Fitting a minibinder to a LuxR-type helix-turn-helix protein

The site on this HTH luxR-type domain-containing protein, from an unclassified Frigoribacterium, posed a packing problem. It was largely a helical face of alanines and valines, offering few polar side chains to hold a partner in register. Every structure and outcome here is a model prediction, not an experimental result.

Target: MTPTQAQILVELSRGQSYDTIGQRLYLAPTTVAYHVAKLQAKFRVPNRAALVAAAFVFGILAGDQWPIEASGLLHATLAEPCDDALDASTS

Starting binder, 77 residues: MDEEEEKLLKIAVKLGRKLLRYRRIIRNTDDPEVKRRVLNRLLRLIDEMAKENKSEDANFVFRLFKRELEKMFREIR

Structure prediction before any mutation:
Amino acid sequence: MTPTQAQILVELSRGQSYDTIGQRLYLAPTTVAYHVAKLQAKFRVPNRAALVAAAFVFGILAGDQWPIEASGLLHATLAEPCDDALDASTS
Amino acid sequence: MDEEEEKLLKIAVKLGRKLLRYRRIIRNTDDPEVKRRVLNRLLRLIDEMAKENKSEDANFVFRLFKRELEKMFREIR
């Protein structure tokens, strides 16, 4: 998986539109869609939700995994706080 | 339509975040009963969501998470 595709996957898992992803990565939205389709084929998933699910299951999006964040994500968890209404409760 | 896919995407994100948190809990405990309790909680949530979301696309998402949970259950032994 290319660094660009990893970045797209991270943004997709945040619910970003293809337009927003393209603006952040300097890609046309159609190029973003192309990469998403290739990722779906690579992981054999039928849709974006399944792609995101696979990313979590395979540890691509885990911050506590291998040095995955070095694969072009760099500091993909951003310097900002966590996502919005994150359910960090311990129950 | 788009509403269904958007809902399923939110479900996938929610389950994924819980999976990451629960993996961390399991990694930090030696008590197999705590590990089973945590995994069962996530499994029950998936089963409840599967009753309300029966499309082929939803089933695929739930199957991905359930396969990972089954693997984690086997590792508890």
């Amino acid at each position: 998986m290319t660094p660009t595709q990893a970045q797209i996957l991270v943004e997709l898992s945040r619910g970003q539109s293809y337009d927003t992803i393209g603006q952040r990565l300097y890609l046309a939205p159609t190029t973003v869609a192309y990469h998403v389709a290739k990722l779906q084929a690579k992981f054999r998933v039928p849709n974006r939700a399944a792609l995101v699910a696979a990313a979590f299951v395979f540890g691509i999006l885990a911050g506590d995994q291998w040095p995955i964040e070095a694969s072009g994500l760099l500091h993909a968890t951003l310097a900002e706080p966590c996502d919005d209404a994150l359910d960090a409760s311990t129950s | 339509m788009d509403e269904e896919e958007e809902k399923l995407l939110k479900i996938a994100v929610k389950l994924g975040r819980k999976l990451l948190r629960y993996r961390r809990i399991i990694r930090n405990t030696d008590d197999p009963e705590v590990k089973r309790r945590v995994l069962n909680r996530l499994l029950r949530l998936i089963d409840e969501m599967a009753k309300e979301n029966k499309s082929e696309d939803a089933n695929f998402v739930f199957r991905l998470f359930k396969r990972e949970l089954e693997k984690m259950f086997r590792e508890i032994r």

The binder's first helix ran past the target's Arg48, Ala49, Val52, Phe56 and Val57. Its third helix covered the target's Ala50, Ala53 and Ala54 with hydrophobic side chains. Each candidate was compared with the working design, meaning the best one so far.

The first candidate, E68D, left predicted affinity about level. This third-helix residue lay against the target's Val57 as either glutamate or aspartate, so the extra methylene seemed dispensable. The binder's Leu20 also picked up the target's Leu61, to no clear benefit, and Glu68 stayed.

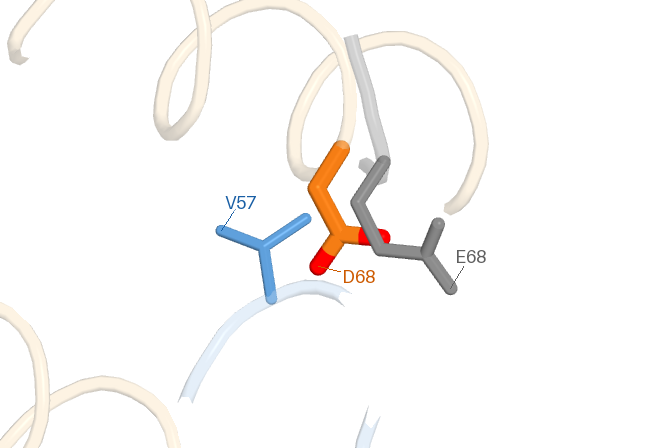
E68D beside the target's Val57, with the old side chain gray, the new one orange and target residues blue. Each close-up shows one of several predicted models, with close polar atoms joined by dashes; the text follows the consensus of the predictions, so the two can differ.

With L19K and R23P together in the first helix, the modelled complex weakened. Leu19 had rested on the target's Val57, while Arg23 hydrogen-bonded to the target backbone at Phe56 and Val57. Lysine only grazed those residues, and proline made no lasting contact. Proline also tends to disrupt helices, but either swap could have been responsible.

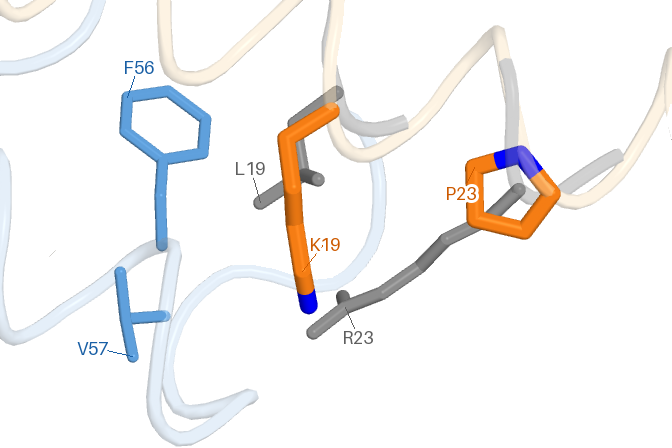
L19K and R23P near the target's Phe56 and Val57.

When L20T was introduced, the predicted complex was tighter. Leucine had leaned on the target's Phe56, whereas threonine met Ala62 in a target loop. The binder resettled, bringing its Met1 onto the target's Arg48 and its Ala12 onto Ala53. The smaller side chain may have let the whole first helix seat better. This became the working design.

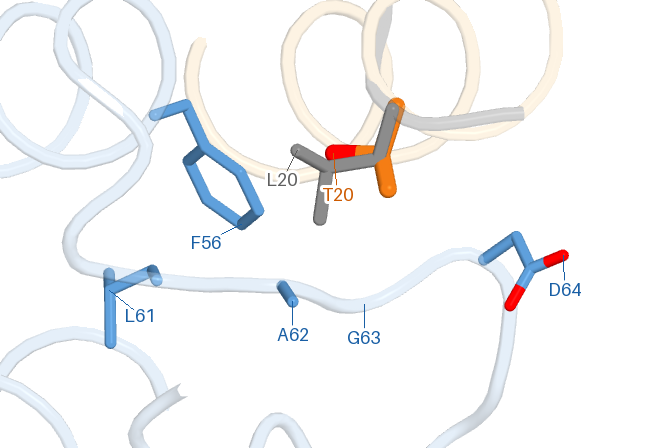
L20T with the target's Phe56 and Leu61 through Asp64.

The candidate pairing E5D with L9E lost predicted affinity. In the first helix, Glu5 had made a salt bridge and a backbone hydrogen bond with the target's Arg48, and the shorter aspartate kept neither. Glu9 took over the salt bridge but gave up leucine's contact with the target's Val52. Moving the charge along the helix apparently did not cover those losses.

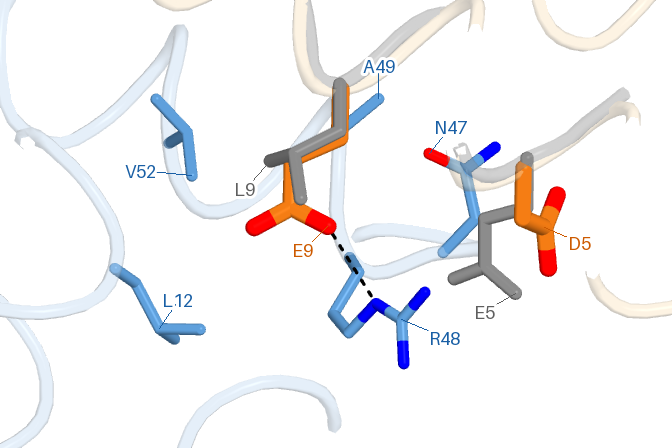
E5D and L9E around the target's Arg48, Ala49 and Val52.

After V13S and R17Q, the modelled complex held about as well as before. The binder's Val13 had touched the target's Ser13, and serine hydrogen-bonded to that residue's backbone instead. One turn along, Arg17 had contacted the target's Phe56 and Gln65 and bonded to the Gly63 backbone, while glutamine simply lay against Phe56 and Gly63. The binder moved, the exchanges may have balanced, and neither swap was kept.

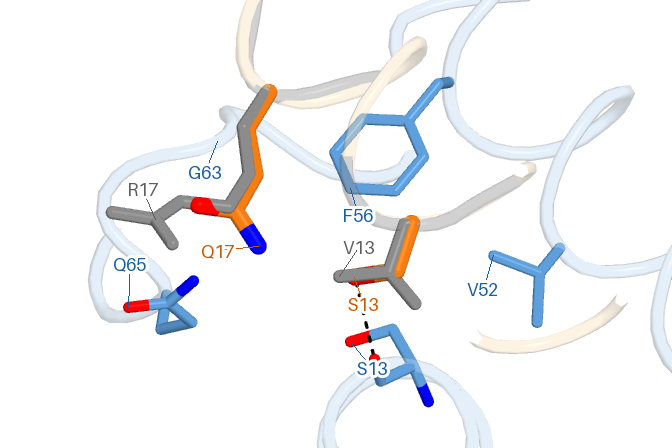
V13S and R17Q with the target's Ser13, Phe56, Gly63 and Gln65.

When L19I was tried, predicted binding was weaker. Isoleucine lost leucine's hold on the target's Val57, and the binder shifted, with its Ala12, Thr20 and Leu64 each losing a contact. The two side chains are isomers, so shape was the likely issue: isoleucine branches closer to the backbone.

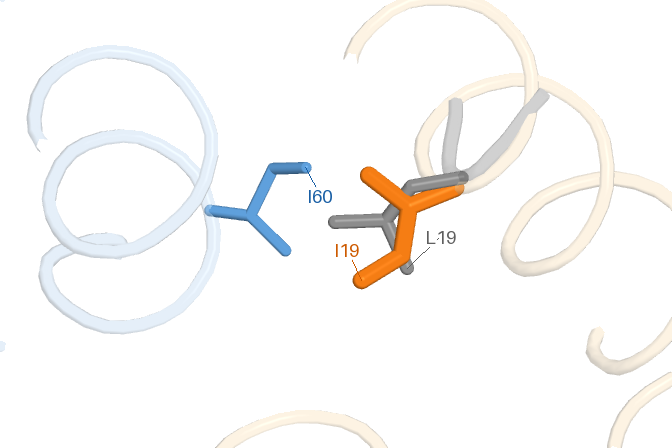
L19I with the target's Ile60.

Combining R21Q and F60H gave much the same predicted affinity. Binder position 21 had no stable contact before or after. In the third helix, Phe60 had covered the target's Val45, Pro46 and Ala50, and histidine retained only Pro46. The binder's Leu8 also left the target's Ala49. The contacts did not explain why this cost so little, and the working design stood.

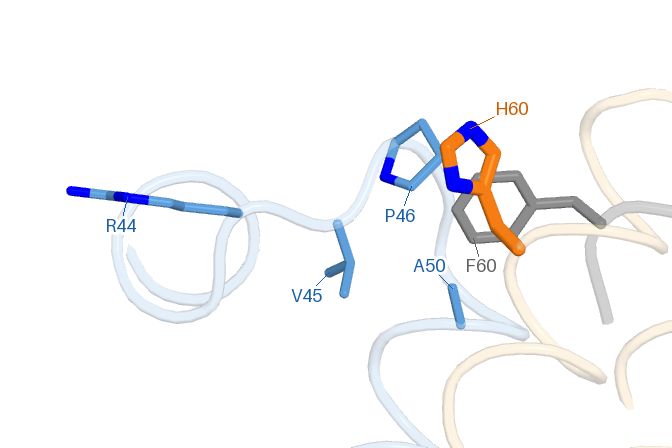
F60H beside the target's Arg44, Val45, Pro46 and Ala50.

With L64I and E68K in the third helix, the modelled complex stayed about as stable. Leu64 had covered the target's Ala50 and Ala54, while isoleucine, in a shifted arrangement, reached Ala50, Ala53 and Val57. Lys68 touched the target's Val57 as glutamate had, suggesting that this contact used the carbon chain regardless of charge. Neither swap was adopted.

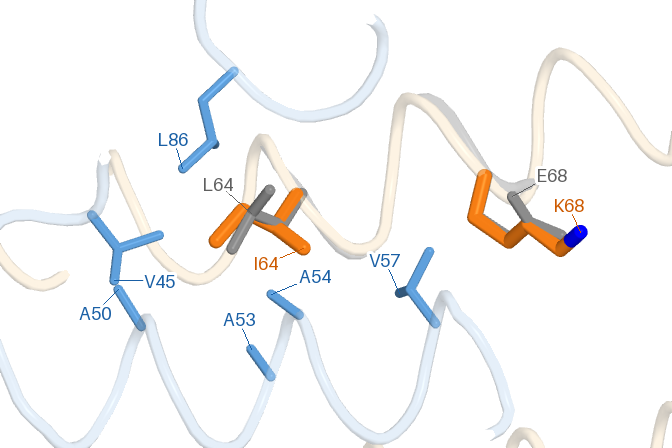
L64I and E68K against the target's Ala50, Ala53, Ala54 and Val57.

When L8M and R17W went in, the predicted complex was looser. Met8 only brushed the target's Ala49, where leucine had sat firmly. Trp17 kept arginine's contact with the target's Phe56 but traded Gly63 and Gln65 for Leu78 and a backbone hydrogen bond at Ser13. Packing rearranged along both binding helices. The bulky ring may have displaced them, though methionine could have contributed.

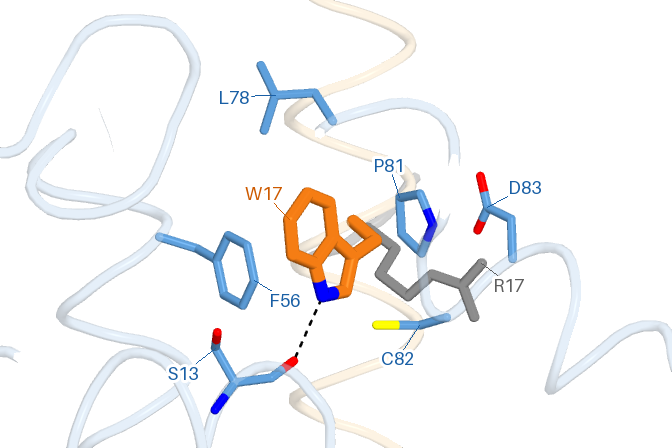
R17W among the target's Ser13, Phe56 and Leu78.

L9E on its own lowered predicted affinity. Glutamate again formed a salt bridge with the target's Arg48 and lost leucine's contact with Val52. The binder shifted, its Met1 leaving the target's Arg48 and its Ala12 sliding from Ala53 to Val52. Since Glu5 was unchanged this time, the result suggested that nonpolar packing at position 9 was worth more than another ion pair.

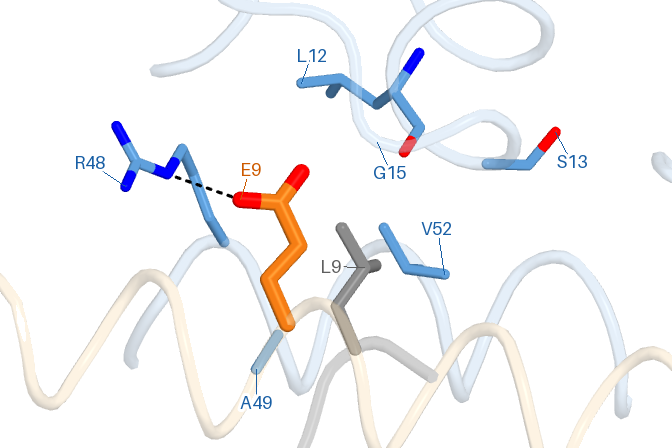
L9E with the target's Arg48, Ala49 and Val52.

With E68D, now on the Thr20 background, modelled binding was essentially unchanged. Aspartate kept glutamate's contact with the target's Val57, which the binder's Arg23 now also leaned on. Position 68 again looked tolerant, and glutamate remained.

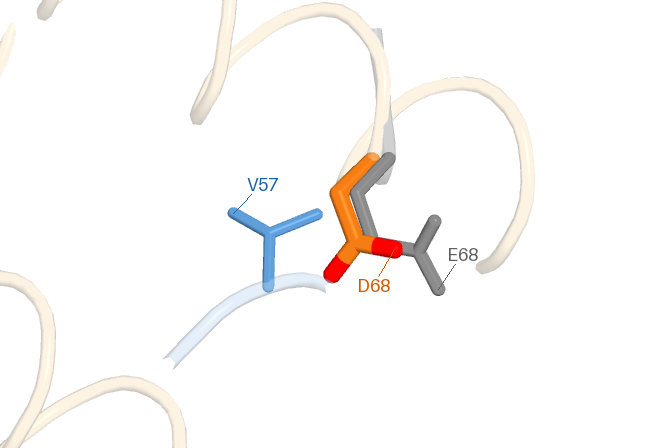
E68D next to the target's Val57.

When M1Y was introduced, the predicted complex was weaker. Methionine, at the binder's N-terminus, had lain along the target's Arg48, while tyrosine found no consistent partner. A rigid ring may have suited that spot poorly, but the lost contact alone was not a certain explanation.

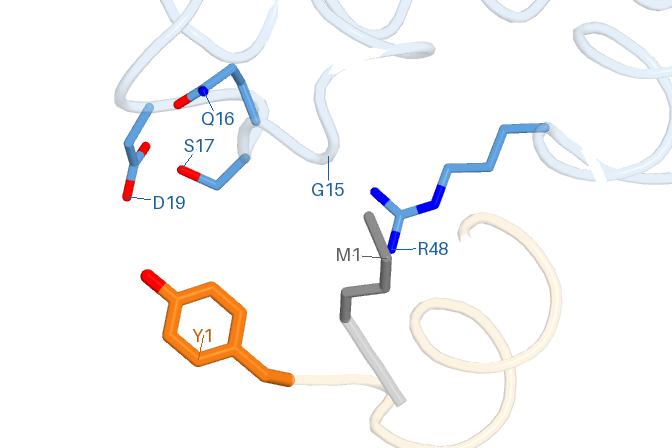
M1Y near the target's Gln16, Ser17 and Arg48.

G16Q brought a large drop in predicted affinity. Glycine, in the first helix, had only skimmed the target's Phe56. Glutamine pressed against that ring and hydrogen-bonded to the target's Ser13 backbone, but the binder moved: its Ala12 left the target's Ala53, Leu19 left Val57 and Thr20 left Ala62. Glycine's lack of a side chain had probably allowed the helix to lie close.

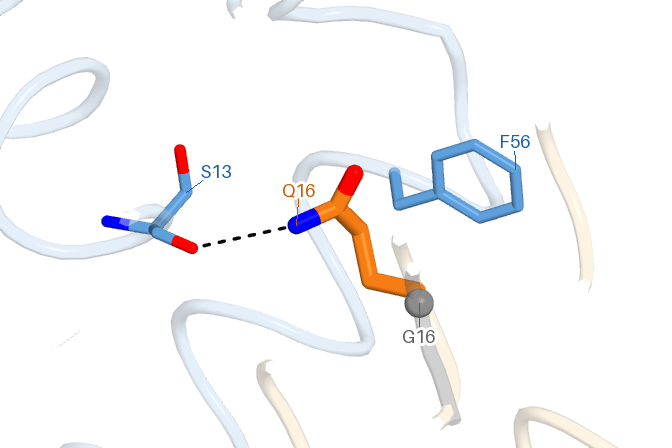
G16Q with the target's Ser13 and Phe56.

Owing to M1S and R17I together, the modelled complex strengthened. Serine gave up methionine's contact with the target's Arg48. Isoleucine dropped arginine's contacts with the target's Gly63 and Gln65 and only grazed Phe56. The contacts did not explain the gain, and neither swap could be credited separately, but the old interactions were evidently not essential. Both entered the working design.

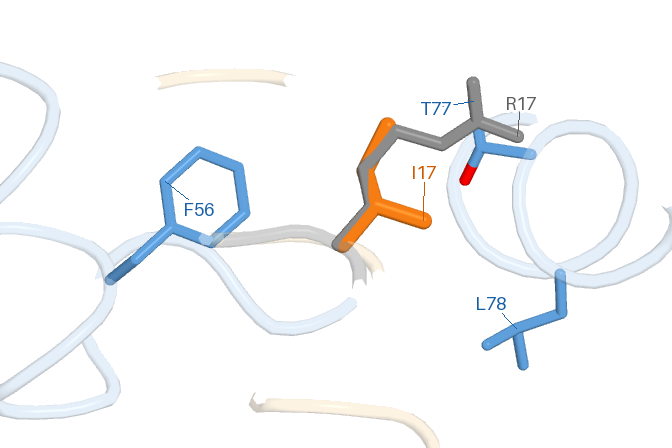
R17I near the target's Phe56, Thr77 and Leu78.

When L19A was introduced, predicted binding weakened. Alanine fell short of the target's Val57, and the binder's Arg23 also lost its hydrogen bonds to the target backbone at Phe56 and Val57. Leucine probably steadied this end of the helix in a way that alanine, isoleucine and lysine did not.

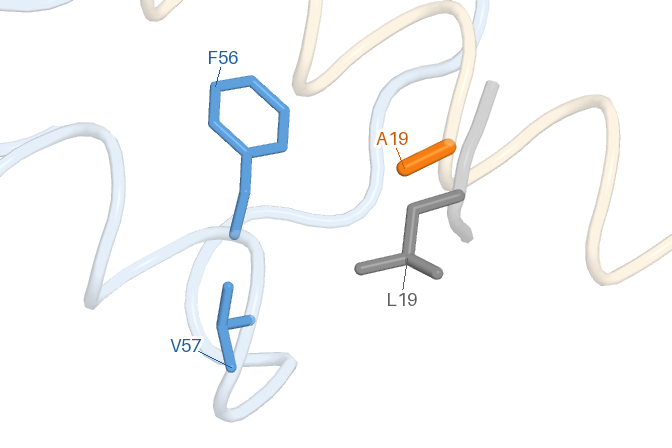
L19A opposite the target's Phe56 and Val57.

The candidate with I17Y and V38Y had lower predicted affinity. Tyr17 lay more fully on the target's Phe56 than isoleucine had, but the binder shifted and its Ala12 moved from the target's Ala53 to Ala49. Position 38, in the second helix, had no stable target contact either way. The result echoed Trp17, although Tyr38 might instead have disturbed the binder's own fold.

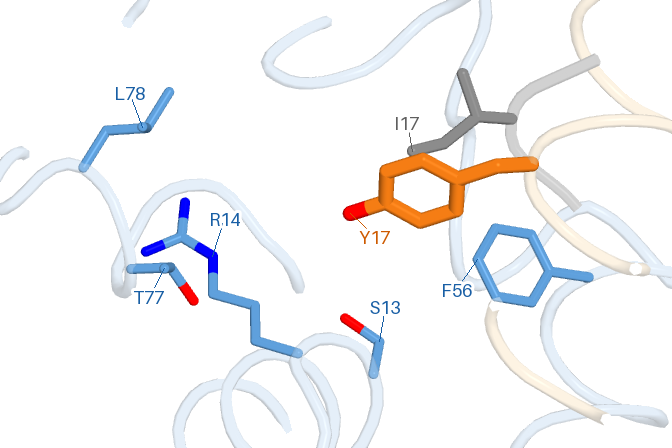
I17Y with the target's Ser13, Phe56 and Leu78.

The best design overall carried M1S, R17I and L20T. It was predicted to bind far better than the start, with a confidently modelled interface.

Final binder: SDEEEEKLLKIAVKLGIKLTRYRRIIRNTDDPEVKRRVLNRLLRLIDEMAKENKSEDANFVFRLFKRELEKMFREIR

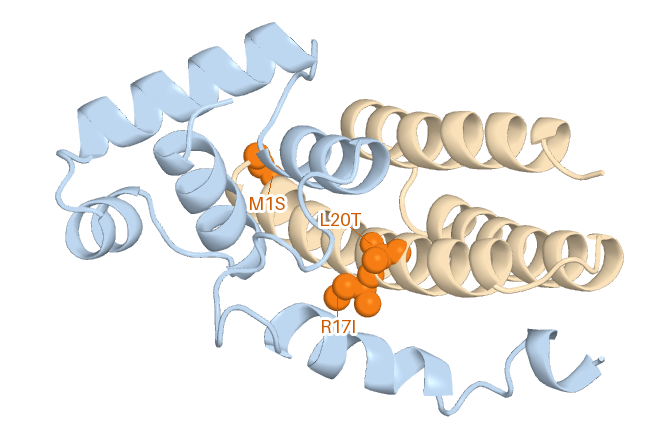
The final complex, with the target pale blue, the binder pale orange and the changed side chains as orange spheres.

The predictions favored a close hydrophobic fit with polar anchors at its ends. On the binder's first helix, that meant leucine at 9 against the target's Ala49 and Val52, leucine at 19 against Val57, glycine at 16 beside Phe56, and a compact threonine at 20 by Ala62. The binder's Glu5 paired with the target's Arg48 and its Arg23 bonded to the Phe56 and Val57 backbone, though neither was changed alone.

On the third helix, Phe60, Val61, Leu64 and Phe65 covered the target's alanine-rich face, and Asp57 hydrogen-bonded to the target's Asn47. Binder positions 60, 64 and 68 tolerated the swaps tried, while 61 and 65 went untested.

The models disfavored an acid at binder position 9, every replacement tried for Leu19, tyrosine at 1 and especially glutamine at 16. Large aromatics at 17 also looked unfavorable, though they were only seen in paired swaps. A new hydrogen bond or salt bridge did not appear to pay when it unseated the packing around it.